# Tuning a nanobody against a Helicobacter pylori glycoside hydrolase

The target was a glycoside hydrolase family protein from Helicobacter pylori. Its binding site combined a long loop with neighboring helices bearing acidic and hydrophobic side chains. All structures and binding effects described here were computed, not measured.

Target sequence: MLCLSRLILAASFLIVDSEGFSPSIYTDYTDKTGHPTIGYGYNLSVYSYESKRITKPQAYGLLTDILKENHKALLSYGWYKNLDAMRRMVILDLSYNLGLSGLFKFKQFIKGYRG

Starting nanobody: EVQLVESGGGVVQPGGSLRLSCAASGFTYSVLDMYWYRQAAGIERELIASILGKFLTLYVDSVKGRFTISRDNSENTMYLQMNSLRAEDTGLYYCARPKTNYGFRQGRTAGSLDYWGQGTLVTVSS

Predicted structure:
């Protein structure tokens, strides 16, 4: 079983590699409604007028904080707990991109689509 | 049910200090992002400070350098240390958080603050 630190490192590498870095708040229009975003795709709940800039280490810290919390929440589910390291890493990547609520809707859609 | 309870408000002289607490309980998902707002009489509620993740903090200019937001290691309690208080800091102070950690990808709801406490009153008077 991959230890927690190696799992988080692997998942964070995928996200860092794919998301790009922004030191300041910008609006991400991926879903066309617009979301305040900073760092490596880290979504905020509100905009701030303050000219805040963050560093790559701070952005990485935000990323790993979310991945650890998502992992902790996912461990309550047998289907996740029984996954091998590679599949846990993929689920954590998806959880960051979709959020936990979005991940569960996505999983339900796939099950319903096949069924 | 999620509950946010602010405490630590009171009456203080200009230049004084207060430490506010926001205790969170009852939520299904751990959500790391938390926010402080304040509302003076006759004015809209304003964002003053945010903590993102365990320790990344953002402040509006009017409180930067005087206020410090922090969180304990249990992550159930957020704090706002307020130093060098001024009369214009008088108001009702609220903590707030979103329902869940929001994702980046298509199909998620835009982030908003779903839970608010009832507020704790800070009065700065000479």
């Amino acid at each position: 079983m991959l230890c927690l630190s190696r799992l988080i490192l692997a998942a964070s590498f995928l996200i860092v590699d794919s998301e790009g870095f922004s030191p300041s708040i910008y609006t991400d229009y991926t879903d066309k409604t617009g979301h305040p975003t900073i760092g490596y795709g880290y979504n905020l709940s509100v905009y701030s007028y303050e000219s805040k800039r963050i560093t790559k280490p701070q952005a990485y810290g935000l990323l790993t904080d979310i991945l650890k919390e998502n992992h902790k929440a996912l461990l309550s589910y047998g289907w996740y707990k029984n996954l091998d390291a590679m599949r846990r890493m993929v689920i954590l990547d998806l959880s960051y991109n979709l959020g936990l609520s979005g991940l569960f809707k996505f999983k339900q859609f796939i099950k319903g689509y096949r069924g | 049910e999620v509950q946010l309870v602010e405490s630590g408000g009171g009456v203080v002289q200009p230049g004084g200090s207060l430490r506010l607490s926001c205790a969170a309980s009852g939520f299904t998902y751990s959500v790391l992002d938390m926010y402080w707002y304040r509302q003076a009489a006759g004015i809209e509620r304003e964002l003053i400070a945010s903590i993102l993740g365990k320790f990344l903090t953002l402040y509006v200019d009017s409180v930067k350098g005087r206020f410090t937001i922090s969180r304990d290691n249990s992550e159930n309690t957020m704090y706002l240390q307020m130093n060098s208080l001024r009369a214009e800091d008088t108001g009702l102070y609220y903590c707030a958080r979103p329902k869940t950690n929001y994702g980046f990808r298509q199909g998620r709801t835009a982030g908003s603050l779903d839970y608010w406490g009832q507020g704790t009153l800070v009065t700065v008077s000479s």

Numbering runs sequentially along each chain, with no antibody scheme. Every replacement was made in the 126-residue nanobody, whose binding loops are CDR1, CDR2 and CDR3. Each variant was built from and compared with the template, the best design up to that point.

## 1. K54R + F104G + Q106A

In CDR2, K54 lay against target D65 and hydrogen-bonded to it through its backbone. In CDR3, F104 contacted a patch including target E19, D28, N43 and N97, while Q106 grazed target D31 and L98.

The variant was predicted to gain affinity and became the template. R54 formed salt bridges with target D65 and E69, and A106 made a backbone hydrogen bond with target N97. G104 touched little, but binder R105 now paired with target E19. Removing the ring may have made room for that arginine, though no single replacement can take the credit.

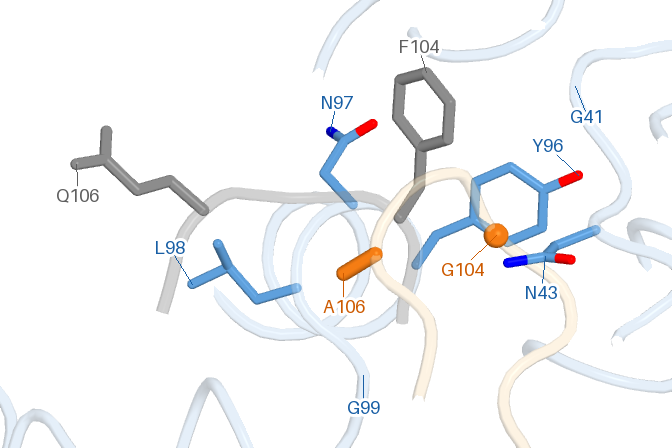
F104G + Q106A near target N43, Y96, N97 and L98, with the old binder overlaid on the new pose (old side chains gray, new orange, target blue). Dashes in these pictures mark polar contacts in a single prediction; some don't hold up in repeat predictions, and the text doesn't count them.

## 2. D33L

D33, in CDR1, hydrogen-bonded to target Y42. The change to leucine seemed to hurt predicted binding and was dropped.

L33 rested against target L44 instead, while binder L32 and R54 both lost their contacts with target E69. The cost may have come from unsettling these neighbors as much as from removing the polar group.

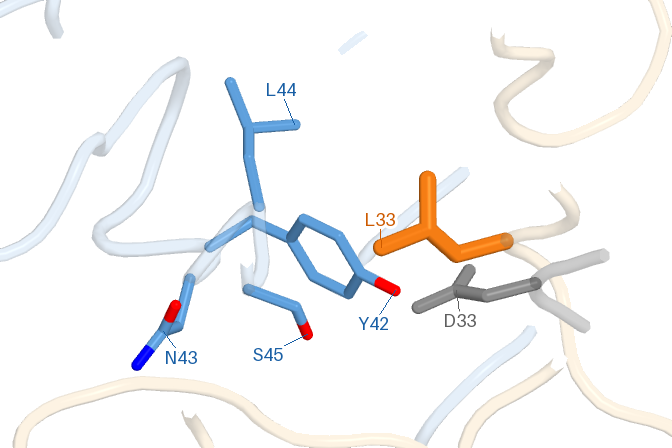
D33L beside target Y42, N43, L44 and S45.

## 3. Y59N

Y59, in CDR2, used its backbone to hydrogen-bond with target E50. Predicted affinity went up with asparagine, and Y59N joined the template.

N59 engaged target E50 through both backbone and side chain. The pose shifted, bringing binder L47 and S50 onto target Y49, although binder D33 lost its bond to target Y42. A compact polar residue probably let this face settle closer to the target loop.

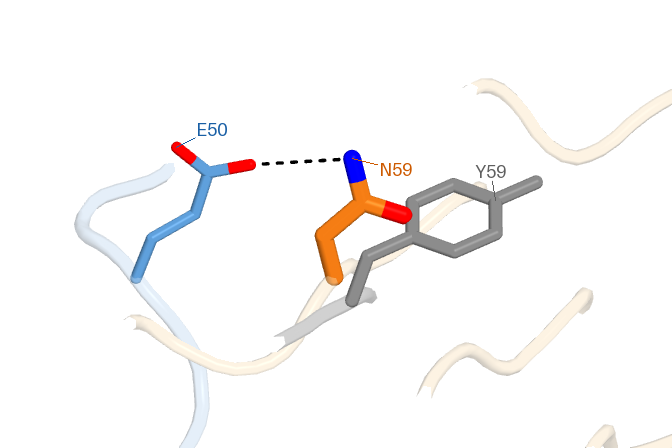
Y59N beside target E50.

## 4. T100E

T100, in CDR3, had no consistent contact with the target. T100E was predicted to be roughly neutral for binding and was not kept.

The glutamate reached target L100 and hydrogen-bonded to target S101, while binder G104 gained a backbone bond with target Y96. The cost of drawing a charged group out of water may have offset these additions.

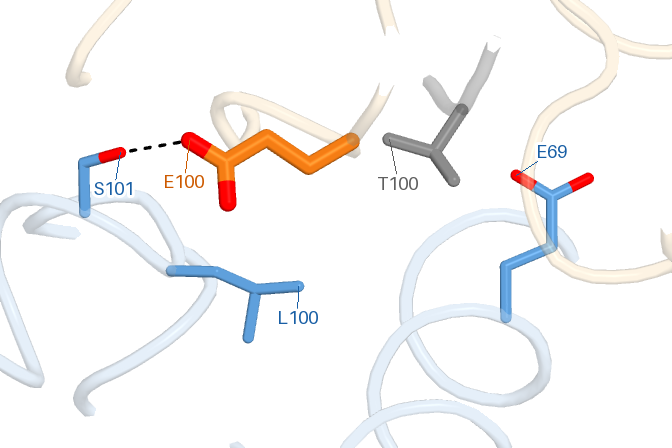
T100E with target E69, L100 and S101.

## 5. F55Y + L58Y + G107A

In CDR2, F55 rested on target Q58 and G61, and L58 on target Y49 and K52. G107, in CDR3, skimmed target N43 and S45. The combination appeared to impair modelled binding severely and was discarded.

Y55 and A107 made only glancing contacts, and Y58 lay against target S48 and Y49. Binder L47 and S50 lost their packing against target Y49, and binder N59 its backbone bond with target E50. Extra bulk may have pried this face from the loop, though the individual effects were not separated.

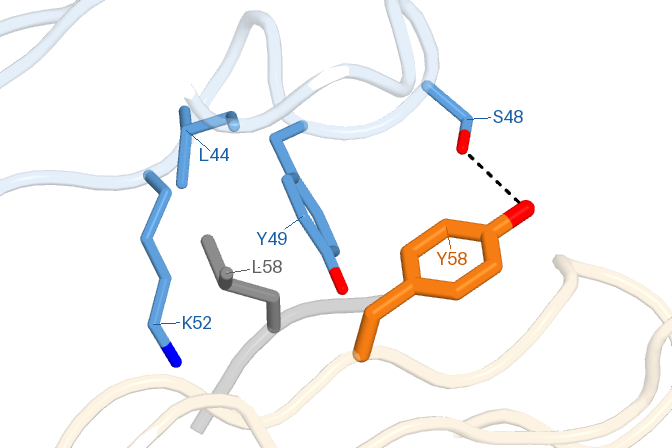
L58Y among target L44, S48, Y49 and K52.

## 6. F55Y + N59Y + G107P

Binder F55 sat against target Q58 and G61, N59 held target E50, and G107 brushed target N43 and S45. The variant was predicted to lose affinity, so the template stood.

Y55 and P107 hardly reached the target, and Y59 had no stable partner. Framework residues V60 and D61 also let go of target S48. Undoing the favorable Y59N replacement probably contributed, though the other changes may have mattered too.

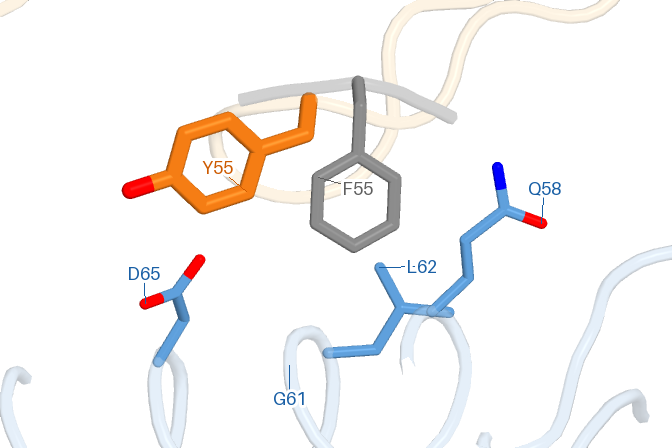
F55Y near target Q58, G61, L62 and D65.

## 7. Y102P

Y102, in CDR3, made only faint contact with target N70 and L100. The change to proline seemed to help predicted binding and was carried forward.

P102 itself merely grazed target I66, but binder L32 gained packing against that residue, and binder G104 formed a backbone bond with target Y96. Proline restricts backbone motion, so it may have held CDR3 in a shape that suited the site.

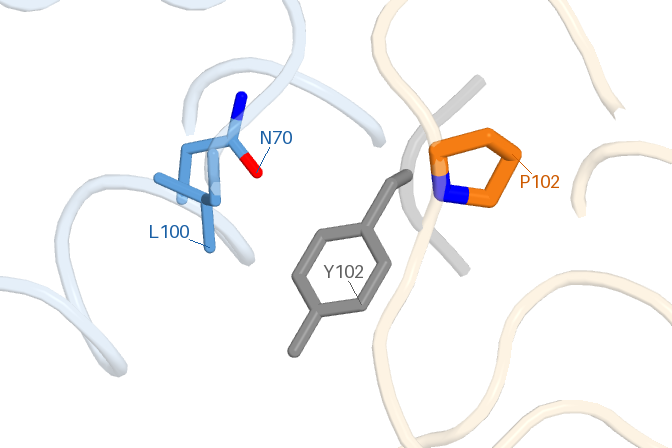
Y102P near target N70 and L100.

## 8. L56I + T57Y + G104Y

In CDR2, L56 lay against target K52 and L62, and the T57 backbone bonded to target K52. In CDR3, G104 made backbone bonds with target N43 and Y96. Predicted affinity fell sharply, and the variant was set aside.

No reliable bound arrangement emerged, so contacts could not explain the loss. A tyrosine might not fit where glycine approached so closely, but the CDR2 replacements could also have been responsible.

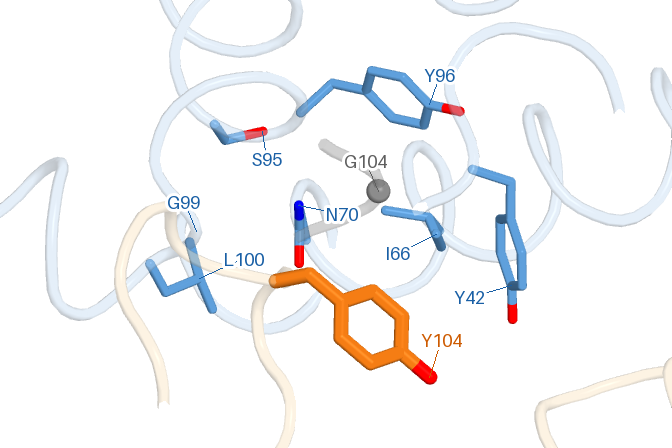
G104Y, with the variant overlaid on the earlier pose, near target Y42, I66, S95 and Y96.

## 9. R54T + L58W + N59S

All three positions lay in CDR2: R54 paired with target D65 and E69, L58 contacted target Y49 and K52, and N59 bonded to target E50. The set was predicted to be strongly detrimental to binding and was not kept.

T54 and S59 found no lasting partners, and W58 only brushed target S48 and Y49. The pose moved, and binder L47 came off target V46 and Y49. Losing anchors on both helix and loop plausibly explained the size of the drop.

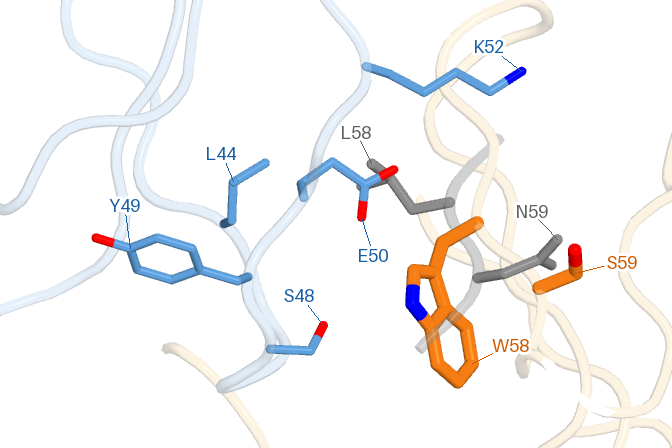
L58W + N59S with target S48, Y49, E50 and K52.

## 10. R105H

R105, in CDR3, formed a salt bridge with target E19, backbone bonds with target N43 and Y96, and a hydrogen bond with target N97. Histidine appeared to impair predicted binding, so arginine stayed.

H105 hydrogen-bonded to target E19 and D28 and still touched target N97, but the salt bridge and backbone bonds were gone. Shorter and usually neutral, histidine was probably a poorer match for this acidic patch.

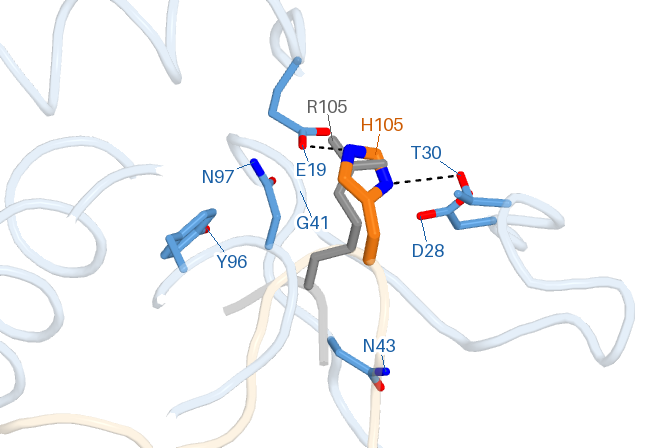
R105H among target E19, D28, N43, Y96 and N97.

## 11. L58Y + N101Y + R108L

Binder L58 leaned on target Y49 and K52. In CDR3, N101 grazed target E69, while R108 hydrogen-bonded to target Y42, N43 and S45. The variant was predicted to lose a great deal of affinity and was dropped.

Both tyrosines found surfaces, Y58 on target V46, S48 and Y49, and Y101 on target Y42 and I66. However, L108 scarcely reached target N43, and the pose shifted, pulling binder L47 off the loop. The added packing apparently could not make up for what was lost.

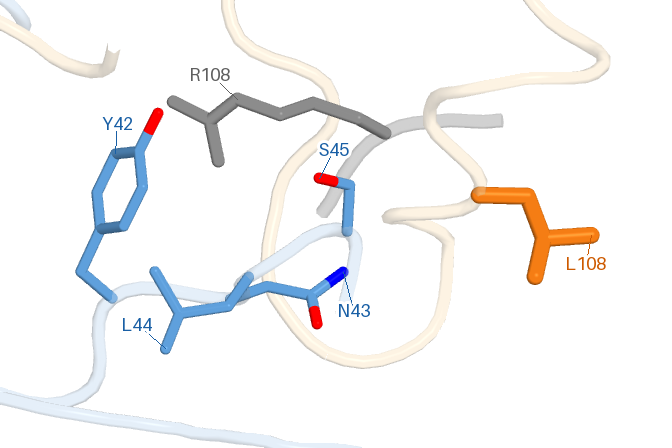
R108L beside target Y42, N43, L44 and S45.

## 12. R105A

Binder R105 linked target E19, N43, Y96 and N97. Trimming it to alanine seemed to hurt modelled binding, and the template was unchanged.

A105 only skimmed target N43 and N97. In a shifted pose, CDR1 gained contacts with target Y42 and L100, while binder L47 and L52 lost theirs on the loop. The backbone bonds at position 105 vanished too, suggesting that arginine's side chain had helped position its main chain.

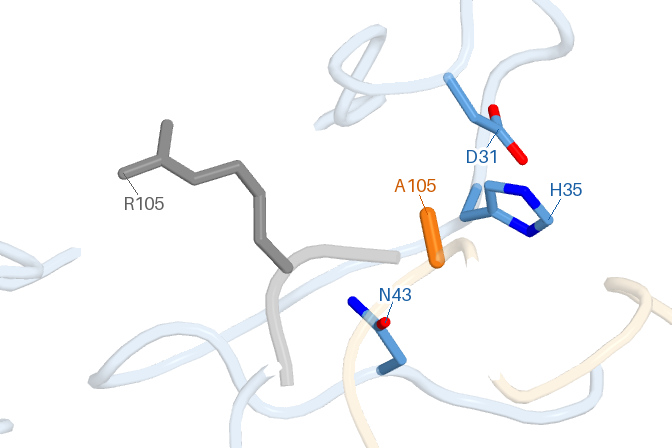
R105A near target D31, H35 and N43, with the old binder overlaid on the new pose.

## 13. T57E + R105Y + A106H

Binder T57 and A106 made backbone bonds with target K52 and N97, respectively. A106 also rested on target L98, and R105 paired with target E19. Predicted affinity went down, and none of the replacements was kept.

Y105 lay against target E19, D28 and T30 without a charge to complement the acids, while E57 and H106 made only light contact. The missing salt bridge and backbone bonds were likely contributors, though their shares were unclear.

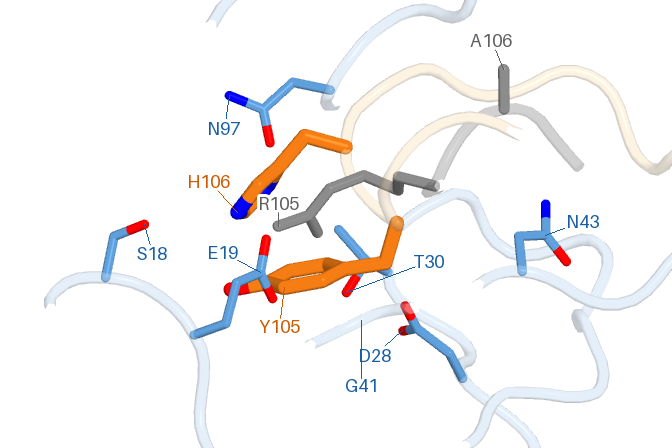
R105Y + A106H with target E19, D28, T30 and N97.

## 14. R108E

Binder R108 lay along target Y42 and S45, hydrogen-bonding to both and to the backbone of target N43. R108E was computed to be detrimental to binding and was rejected.

E108 had no persistent contact, and binder L32, F55 and L56 lost some packing on the target helix. Glutamate's shorter side chain cannot donate hydrogen bonds as arginine's does, which probably left it unable to hold the loop.

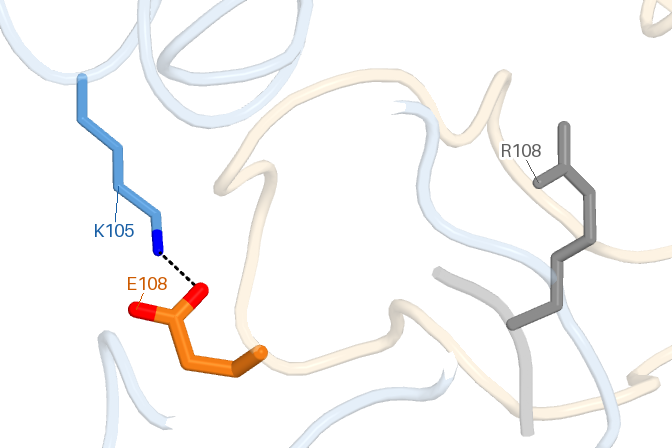
R108E and target K105, with the old binder overlaid on the new pose.

## 15. R105N

In the template, R105 reached target E19 while bonding to target N43, Y96 and N97. Asparagine appeared to impair predicted binding and was not adopted.

N105 settled against target T30 alone, the pose shifted, and binder F55 left target Q58 and G61. As with histidine and alanine, the loss suggested that this position needed arginine's reach and positive charge.

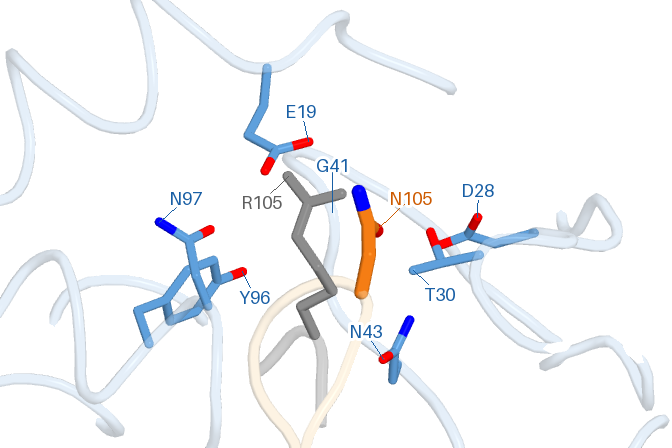
R105N among target E19, D28, T30 and N97.

## The resulting design

The best design came from variant 7 and carried K54R + Y59N + Y102P + F104G + Q106A. Its predicted binding was far better than that of the starting nanobody, with moderate confidence in the modelled interface.

Final sequence: EVQLVESGGGVVQPGGSLRLSCAASGFTYSVLDMYWYRQAAGIERELIASILGRFLTLNVDSVKGRFTISRDNSENTMYLQMNSLRAEDTGLYYCARPKTNPGGRAGRTAGSLDYWGQGTLVTVSS

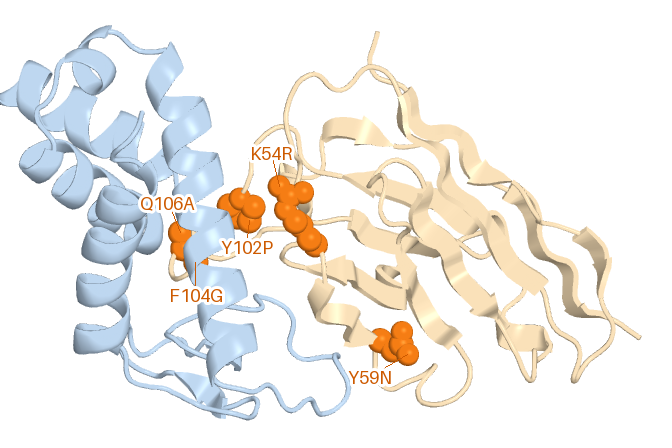
The final complex, with the target pale blue, the binder pale orange and side chains that differ from the start as orange spheres.

## What this target wants from a binder

The predictions favored arginine at three binder positions: 54 facing target D65 and E69, 105 reaching target E19, and 108 lying along target Y42 to S45. Single replacements supported the last two, while the case for R54 rested on combined changes and contacts.

They also favored compact residues where the backbones met: binder N59 against target E50, and G104 and A106 beside target Y96 and N97, with P102 probably shaping CDR3. Hydrophobic packing came from binder L32, F55 and L56 on the helix, and from L47 and L58 around target Y49.

The changes to avoid, by these predictions, were replacing R105 or R108 and putting leucine at binder position 33. Large aromatics at position 58 and tyrosine at 55 or 104 were also suspect, though they were tried only in combinations. Extra contacts alone were not enough: the favored designs held the target's acidic patches while staying close against its loop.